Reading a nanobody interface on CutA, one mutant at a time

The target is the divalent-cation tolerance protein CutA from Lacipirellulaceae, a member of a widespread family of small proteins named for a link to metal-ion tolerance. The binder is a nanobody, a single antibody domain that reaches its target through three loops: CDR1, CDR2 and CDR3. Every structure and every ranking below is computed; no affinity has been measured.

Target sequence: MLLEVTTTTGDRAIAERIAAELVDKRLAACVQITGPATSSYHWDGAIEITEEWLCTAKSSDDHWGAIQEVVSRLHPYDVPELIATEIVRVSDAYGAWLRRELASVEG
Starting nanobody: QVQLQESGGGSVQAGGSLKLSCAASGRPLSDFMMGWFRQAPGQDREFVATIKRTGTEEYADSVKGRFTISRDNAKNTGYLQMNSLKPEDTAVYYCAASSHPKGDKYRKFRYWGQGTQVTVSS

This is the structural model for those sequences.
């Protein structure tokens, strides 16, 4: 099952480090860094507004555990966002490329 | 809303060991990322170790391999095991806690204990 996995961080350099390791270890075929994004959430009786970068990886459920390990080690947040959505449709050629890159063990 | 009280400080010879405790009250310690910091006279407060709510540990380079952070949520208490102590480890040690989900070793912790003195003589 192909997954799109997203984590966010307030430090773009951290997003770059996570992306590099996921690609280097073949845990993701591709990682896109987007932003800046405005994050809004409740904290301490008020709405906190911060700037963040999204790190979005094209991967599969086979790598979910290893991706969690990488994010846990590199991400500075106490409880970082780490979510996955299923890729329910993919073009034939792009899907073949994704699966090939994720199956390669040589990096 | 959470109160922290350190204990277990004292004097020890170089090469010795101490275990610090951080008793929490008012809220469950499981709601927090915990940290230990230290401050020697005339110096800035220095990061020592953190343990995230997820269990991930991080250490300052100067203490890696010698210190171990842990916690026992059933006892509502955090710990810092300090082995192979050196005179440069002499400081007041502070327990700290943060409930912010984006907290890390560089973010300001909201809750602090009063500190416990550790003195390592050569």
């Amino acid at each position: 099952m192909l997954l799109e996995v997203t984590t966010t961080t307030g430090d773009r350099a951290i997003a770059e480090r996570i992306a590099a390791e996921l690609v280097d270890k073949r845990l993701a075929a591709c990682v896109q860094i987007t932003g800046p994004a405005t994050s809004s959430y409740h904290w301490d009786g008020a709405i906190e507004i911060t700037e963040e970068w999204l790190c979005t990886a094209k991967s599969s459920d086979d790598h979910w555990g290893a991706i969690q390990e990488v994010v846990s080690r590199l991400h500075p947040y106490d409880v970082p966002e780490l979510i996955a959505t299923e890729i329910v449709r993919v073009s034939d050629a792009y899907g073949a490329w994704l699966r090939r890159e994720l199956a390669s063990v040589e990096g | 809303q959470v109160q922290l009280q350190e204990s277990g400080g004292g004097s020890v010879q170089a090469g010795g060991s101490l275990k610090l405790s951080c008793a929490a009250s008012g809220r469950p310690l499981s709601d927090f990322m915990m940290g230990w910091f230290r401050q020697a006279p005339g110096q800035d407060r220095e990061f020592v170790a953190t343990i995230k709510r997820t269990g991930t540990e991080e250490y300052a380079d100067s203490v890696k391999g010698r210190f171990t952070i842990s916690r026992d949520n059933a006892k509502n208490t955090g710990y810092l095991q300090m082995n192979s102590l050196k005179p440069e480890d002499t400081a007041v040690y502070y327990c700290a806690a943060s409930s912010h989900p984006k907290g890390d070793k560089y973010r300001k912790f909201r809750y602090w204990g009063q500190g416990t003195q550790v003195t390592v003589s050569s």

Numbering runs sequentially along each chain as shown, not by an antibody scheme. The site on the target combines strand residues Tyr41, Trp43, Glu48 and Glu52 with a loop running from His75 to Val79. Asp44 lies in another loop and Ser72 in a helix. The surface is therefore rich in aromatic rings and acidic groups. In the starting model, the binder's CDR2 and CDR3 supply most of the contacts, and Met33 in CDR1 adds one against the target's Asp78. Each mutant below is built on the running best, which at first is the starting design.

1. Q: The first mutant is K52D/T54I/P101V. In CDR2, the Lys52 side chain hydrogen-bonds to the target backbone at His75 and Tyr77 and packs against Tyr77 and Asp78, while Thr54 only grazes Asp78. In CDR3, Pro101 lies against Trp43 and pairs backbone to backbone with Asp78 and Val79. What happens when all three change?
A: The mutant ranks far lower, and the running best stays as it is. The model finds no trustworthy placement for the binder, so no new contacts can be read. An acidic residue at 52 would probably be unwelcome near Asp78, but three edits together leave the blame unassigned.

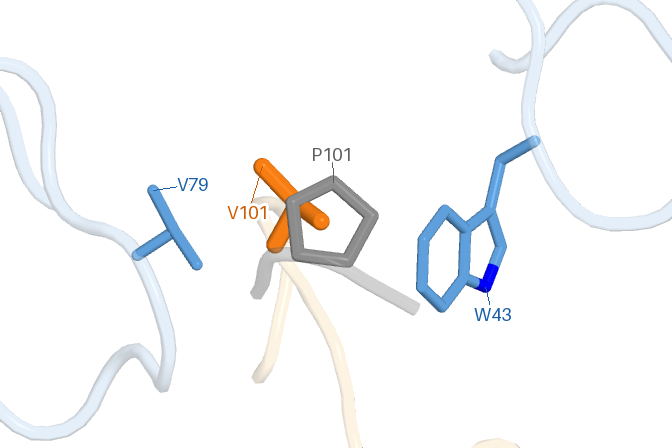
Close-up of P101V near target residues Trp43 and Val79, with the old side chain in gray, the new one in orange and the target in blue. The close-ups each come from a single predicted structure, whose polar contacts are dashed; the text counts only contacts that most of the models share.

2. Q: The next edit is G103A, in the middle of CDR3. Gly103 pairs backbone to backbone with the target's Asp78. What does one added methyl group do?
A: The modelled interface improves, and G103A joins the running best. Ala103 keeps the backbone pairing, while the neighbouring Pro101 loses its packing on Trp43. The contacts do not account for the gain; perhaps alanine, less flexible than glycine, steadies the loop.

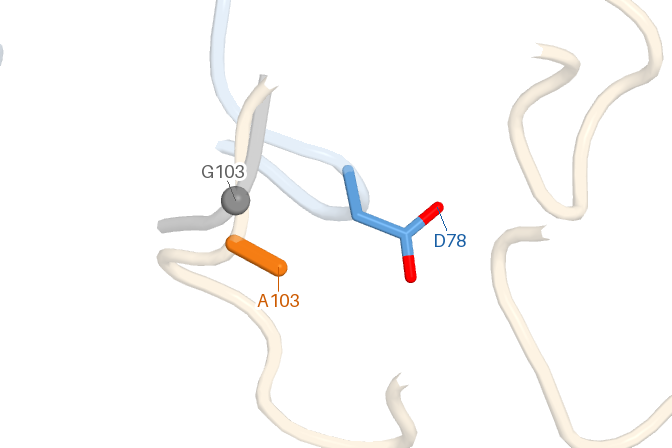
Close-up of G103A beside target residue Asp78.

3. Q: M33I changes CDR1, where Met33 packs against the target's Asp78. Can a branched side chain replace a long, flexible one?
A: The mutant ranks lower and is set aside. Ile33 still packs on Asp78, and elsewhere Arg107 gains a salt bridge with Glu48 and Lys108 a hydrogen bond to Tyr41. Lys52, however, no longer packs on Tyr77. Isoleucine's shorter, stiffer shape may fill this spot less well.

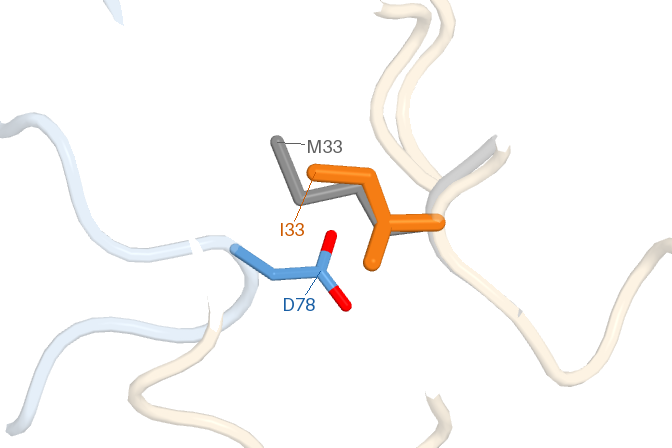
Close-up of M33I beside target residue Asp78.

4. Q: P101R/A103G/D104E rewrites a stretch of CDR3. Pro101 pairs through its backbone with Asp78 and Val79 and packs on Val79; Ala103 pairs through its backbone with Asp78; Asp104 packs on Pro76. How does the loop take all three edits?
A: It is predicted to bind far worse, and the running best is unchanged. No reliable pose emerges, so there are no contacts to compare. A103G alone would simply restore the starting design, which ranks lower by a plain margin rather than a large one. The rest of the drop presumably comes from P101R, D104E or the combination.

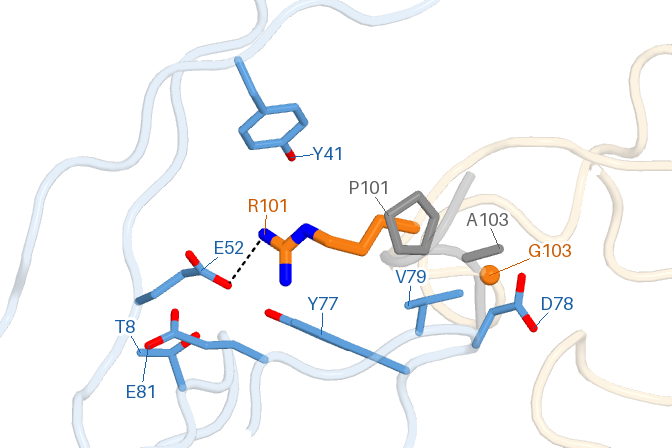
Close-up of P101R and A103G, with target residues including Tyr41, Tyr77, Asp78 and Val79.

5. Q: R110N sits near the end of CDR3. Arg110 packs on the target's Asp44 and forms a salt bridge with it. What follows when the charge is removed?
A: The mutant ranks higher, and R110N is carried forward. Asn110 now packs on Trp43 instead. The contact list does not show why giving up a salt bridge should help; a neutral side chain may simply settle better beside the tryptophan.

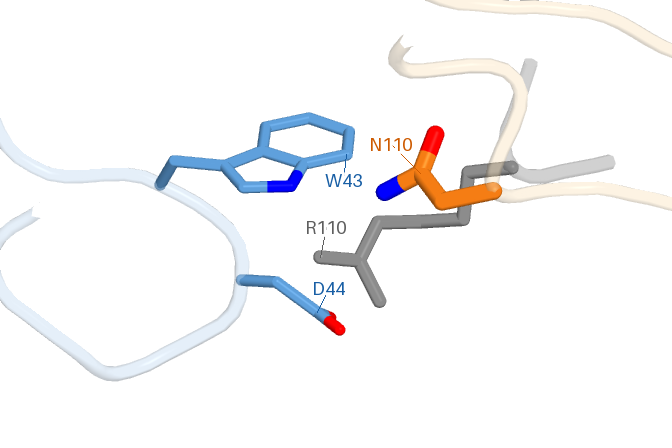
Close-up of R110N near target residues Trp43 and Asp44.

6. Q: K108Y trades a charged CDR3 side chain for an aromatic one. Lys108 packs on Tyr41 and Trp43 and makes a salt bridge with Glu48. Can tyrosine do the same work?
A: The two designs rank about level, so the running best keeps Lys108. Tyr108 packs on Tyr41, Trp43 and Glu48 and hydrogen-bonds to Tyr41 and Glu48. Lys52 also gains a hydrogen bond to the backbone of Ser72, while His100 loses one to the backbone of His42. The ring and its hydroxyl probably make up for the missing charge.

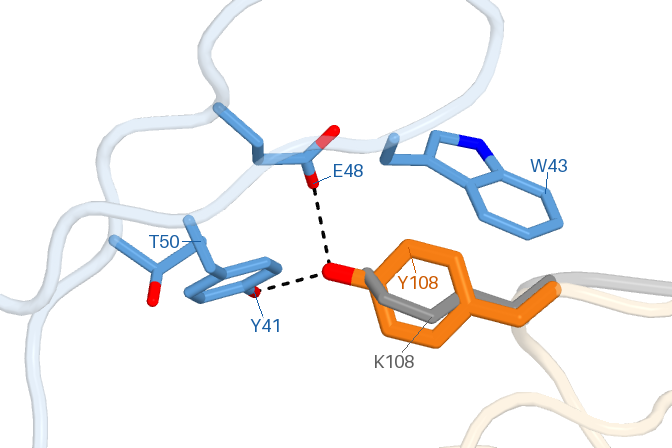
Close-up of K108Y among target residues Tyr41, Trp43, Glu48 and Thr50.

7. Q: H100N replaces a CDR3 histidine that packs on Tyr41 and Trp43 and hydrogen-bonds through its side chain to the backbone of His42. Is a smaller polar group enough?
A: There is no real change in rank, and His100 stays in the running best. Asn100 packs on the same two aromatics and hydrogen-bonds to Tyr41 instead. Nearby, Ser99 gains a hydrogen bond to Trp43, Asn110 gains one to Asp44, and Lys102 packs on Glu52. One polar contact seems to stand in for another.

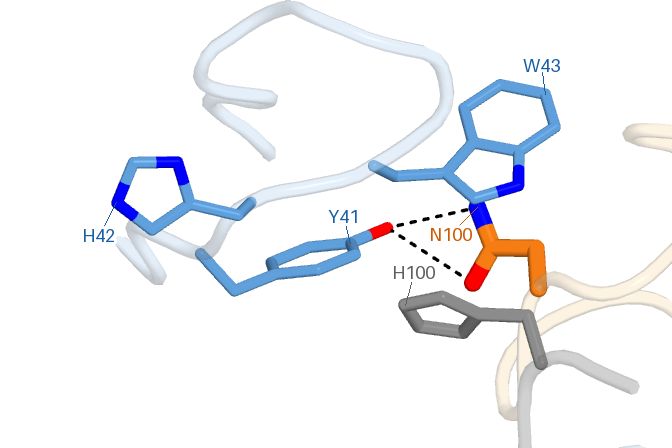
Close-up of H100N near target residues Tyr41, His42 and Trp43.

8. Q: K102R/R107G/N110Y spreads three edits along CDR3. Lys102 packs on Tyr41 and Tyr77 and forms a salt bridge with Glu52, Arg107 has only a marginal contact with Tyr77, and Asn110 packs on Trp43. What is the net effect?
A: The mutant ranks on a par with the running best, which is kept. Arg102 holds the salt bridge and packs on Tyr41, Glu52 and Tyr77; Gly107 has no steady contact; Tyr110 still packs on Trp43. Lys52 gains a hydrogen bond to the backbone of Ser72, and His100 exchanges its bond to His42 for one to Glu48, while Lys108 loses its packing on Trp43. Arginine preserves the positive charge facing Glu52, though the edits could also be offsetting one another.

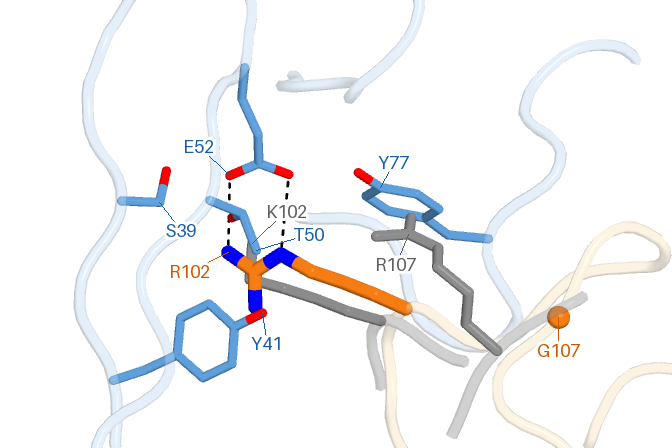
Close-up of K102R and R107G, with target residues including Tyr41, Glu52 and Tyr77.

9. Q: N110D changes an amide to an acid of nearly the same size. Asn110 packs on Trp43. Does the charge matter?
A: The modelled interface deteriorates, and Asn110 stays. Asp110 has no steady contact with the target, and Lys108 loses its packing on Trp43. His100 swaps its bond to His42 for one to Glu48, Lys52 gains a hydrogen bond to the backbone of Ser72, and Pro101 packs on Trp43, yet these gains do not rescue the rank. Repulsion from the target's nearby Asp44 is a likely cause.

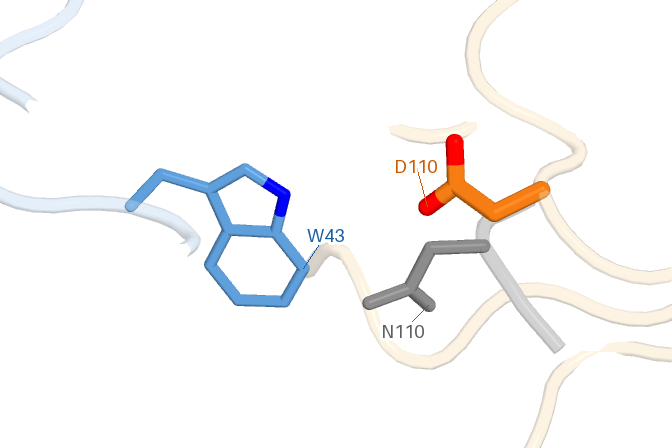
Close-up of N110D beside target residue Trp43.

10. Q: K52F/K108W/N110W brings in three large aromatics. Lys52 hydrogen-bonds to the backbone of His75 and Tyr77 and packs on Tyr77 and Asp78; Lys108 packs on Tyr41 and Trp43 and pairs with Glu48; Asn110 packs on Trp43. Does an aromatic-rich site welcome more rings?
A: The mutant ranks far lower, and none of its edits is kept. The binder has no dependable modelled position. Phenylalanine cannot replace lysine's hydrogen bonds or charge, which may contribute, but the three edits cannot be separated here.

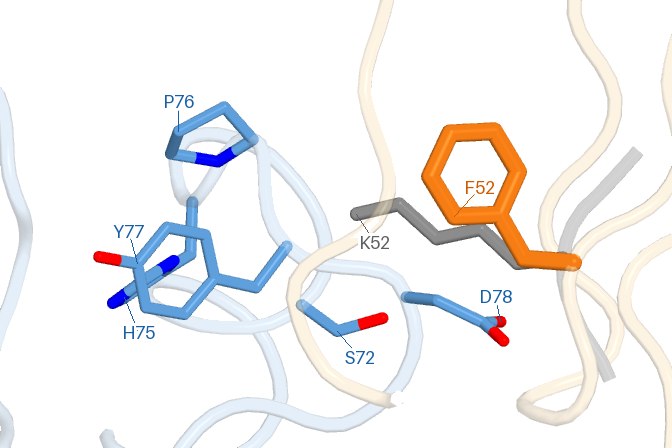
Close-up of K52F, with target residues including Ser72, His75, Tyr77 and Asp78.

11. Q: K52E tests the CDR2 lysine alone. Its side chain holds the backbone of His75 and Tyr77 and packs on Tyr77 and Asp78. What does reversing its charge do?
A: It is predicted to bind far worse, so Lys52 remains. Once more the model gives no credible pose. With a single edit, the loss can be tied to this position, and a negative charge placed near Asp78 is the likely problem.

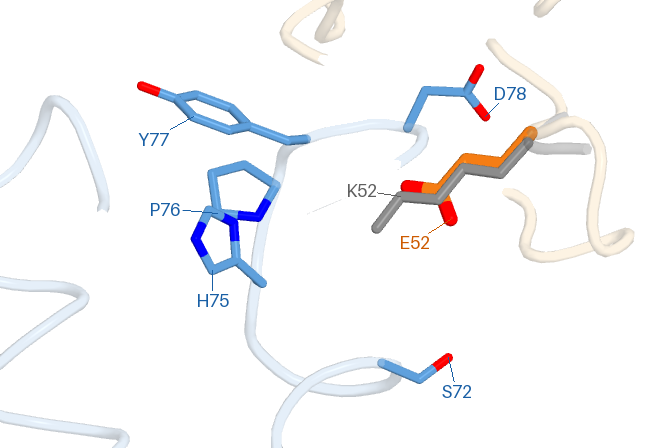
Close-up of K52E, with target residues including Ser72, His75, Tyr77 and Asp78.

12. Q: R53E reverses the charge next door. Arg53 forms a salt bridge with Asp78, packs on Asp78 and Val79, and hydrogen-bonds to Asp78 through its own backbone. How much depends on the side chain?
A: The mutant ranks lower, and Arg53 stays. Glu53 keeps the backbone hydrogen bond and some packing on Asp78, but loses the salt bridge and the contact with Val79. Two negative charges now lie close together, which probably explains the decline.

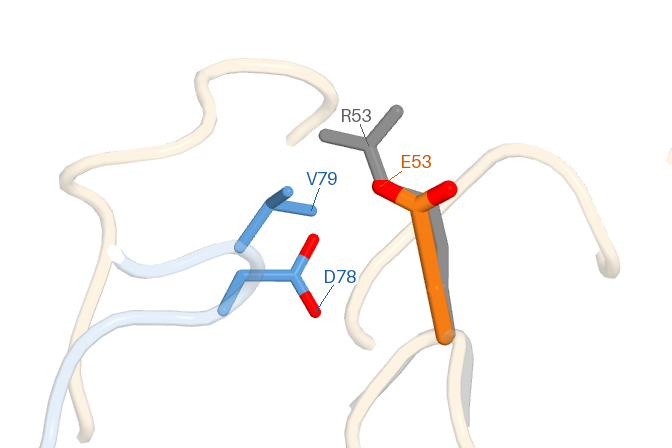
Close-up of R53E near target residues Asp78 and Val79.

13. Q: H100Y returns to the CDR3 histidine that packs on Tyr41 and Trp43 and bonds to the backbone of His42. Would a larger aromatic suit this pair of rings?
A: The modelled interface deteriorates sharply, and the edit is dropped. Tyr100 still packs on both aromatics and hydrogen-bonds to Tyr41, and Lys102 gains packing on Glu52. The bond to His42 is gone, as is Lys52's packing on Tyr77. These changes look too small for so large a fall; tyrosine's extra bulk may strain the fit.

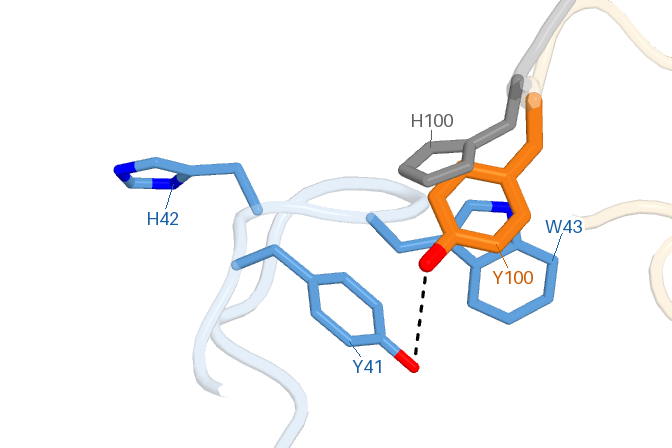
Close-up of H100Y near target residues Tyr41, His42 and Trp43.

14. Q: S99D/H100N/K108R combines three CDR3 edits. Ser99 has no steady contact, His100 packs on Tyr41 and Trp43 and bonds to the backbone of His42, and Lys108 packs on the same two aromatics and pairs with Glu48. What do they do together?
A: The mutant ranks higher, and all three edits enter the running best. Asp99 hydrogen-bonds to Trp43 and Asn100 to Tyr41, with Asn100 still packed on both rings. Arg108 packs on Trp43, keeps the salt bridge with Glu48 and adds a hydrogen bond to Thr50. Lys102 also packs on Glu52, and Asn110 hydrogen-bonds to Asp44. Since H100N alone ranks level on this same background, the gain probably needs S99D, K108R or the combination.

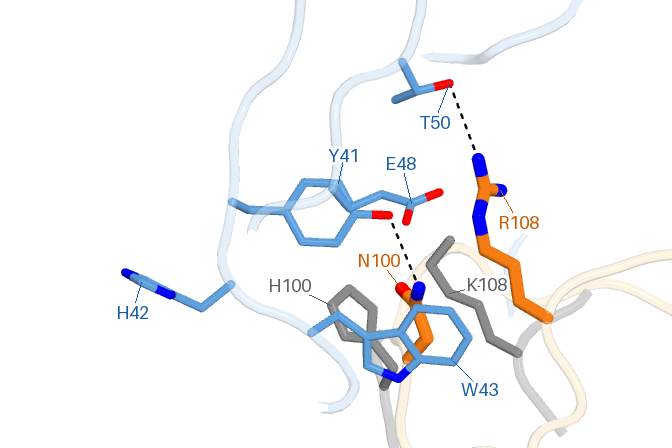
Close-up of K108R and H100N, with target residues including Tyr41, Trp43, Glu48 and Thr50.

15. Q: D104E lengthens a CDR3 acid by one carbon. Asp104 packs on the target's Pro76. Does extra reach help?
A: The mutant ranks lower, and Asp104 stays. Glu104 packs on Pro76 and also on Tyr77, so the contacts alone do not explain the loss. The longer side chain may fit less comfortably.

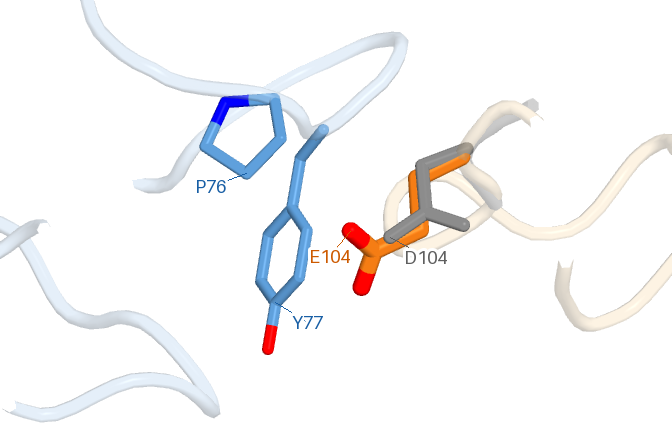
Close-up of D104E near target residues Pro76 and Tyr77.

16. Q: M33Y puts an aromatic ring in CDR1, where Met33 packs on Asp78. Is there room for it?
A: The rank is essentially unchanged, and Met33 is retained. Tyr33 packs on Asp78 just as methionine does, so a large side chain appears to be tolerated here.

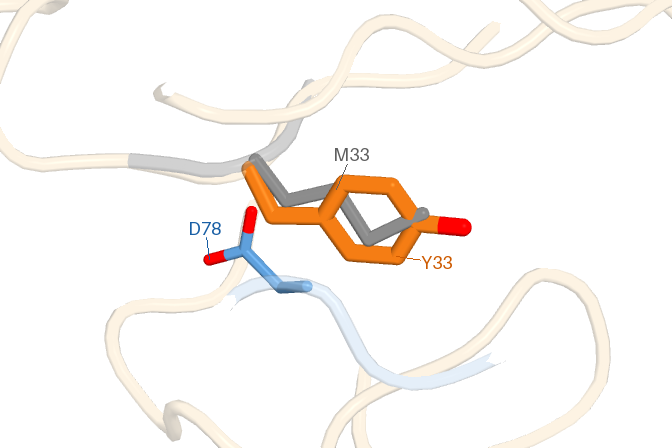
Close-up of M33Y beside target residue Asp78.

17. Q: R53A trims the CDR2 arginine to a methyl group. Arg53 has its salt bridge with Asp78, its packing on Asp78 and Val79, and a backbone hydrogen bond to Asp78. What survives?
A: The mutant is predicted to bind worse, and Arg53 is kept. Only the backbone hydrogen bond remains. Losing the charge pair and the packing is the likely reason.

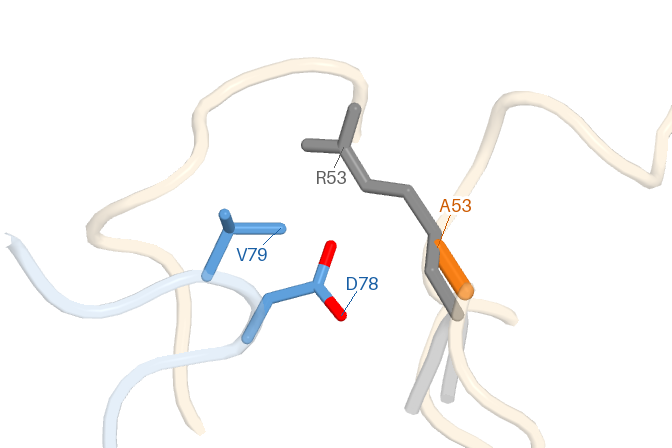
Close-up of R53A near target residues Asp78 and Val79.

18. Q: A103S/D104M/N110I edits three CDR3 positions. Ala103 pairs through its backbone with Asp78, Asp104 packs on Pro76, and Asn110 packs on Trp43 and Asp44 and hydrogen-bonds to Asp44. Can greasier side chains at 104 and 110 hold the site?
A: The mutant ranks lower, and the running best stands. Ser103 keeps the backbone pairing, Met104 still packs on Pro76, and Ile110 still packs on Trp43 and Asp44. Isoleucine cannot hydrogen-bond to Asp44, and Arg108 loses its bond to Thr50. Those losses may matter, though no single edit can be blamed.

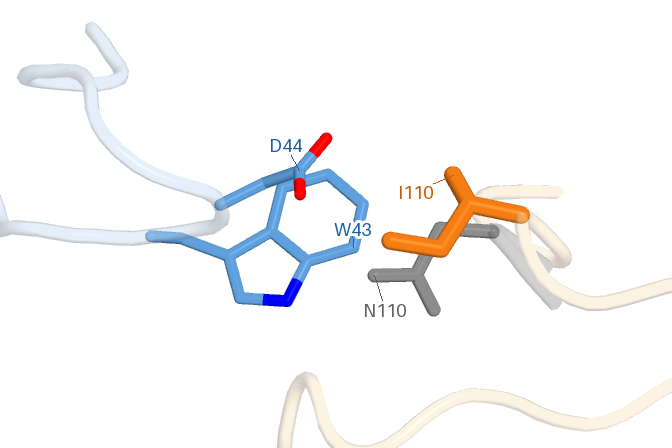
Close-up of N110I near target residues Trp43 and Asp44.

The overall best is therefore the mutant from trial 14, which carries S99D, H100N, G103A, K108R and R110N and ranks far above the starting design.

Final nanobody: QVQLQESGGGSVQAGGSLKLSCAASGRPLSDFMMGWFRQAPGQDREFVATIKRTGTEEYADSVKGRFTISRDNAKNTGYLQMNSLKPEDTAVYYCAASDNPKADKYRRFNYWGQGTQVTVSS

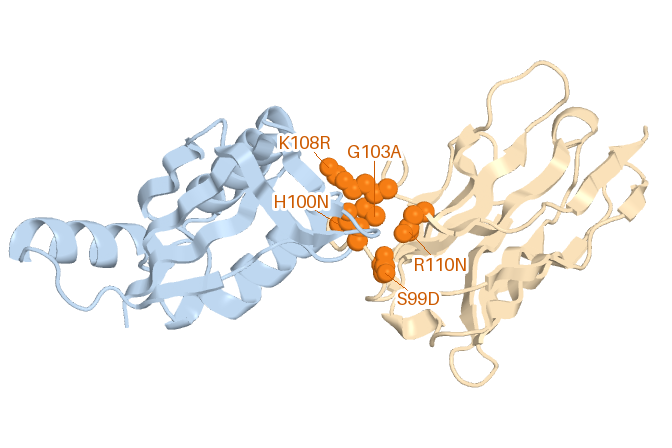
The whole final complex, with the target in pale blue, the binder in pale orange and the side chains that differ from the start as orange spheres.

What does this target want from a binder? The predictions favor positive charge in CDR2, facing the loop around Asp78. Lys52 is the most sensitive position: glutamate alone costs the model its pose, and the mutants carrying aspartate or phenylalanine there, alongside other edits, fare no better. Arg53 matters too, since both alanine and glutamate rank lower.

In CDR3, the predictions favor a compact polar residue at 100, where asparagine matches histidine and tyrosine falls far behind. A basic residue at 102 suits Glu52. At 108, lysine and tyrosine rank level, and arginine belongs to the best combination, as does aspartate at 99, though neither is tested alone. Asparagine suits 110 better than arginine or aspartate. Alanine is preferred to glycine at 103, and aspartate to glutamate at 104. Pro101 is best left alone for now: both mutants that replace it fail, but always with other edits. At 33, methionine and tyrosine serve equally, and isoleucine less well.

The things to avoid are acidic side chains beside Asp78 or Asp44, and the assumption that more contact means a better rank. Bulk needs testing position by position: tyrosine is accepted at 33 and 108 but not at 100.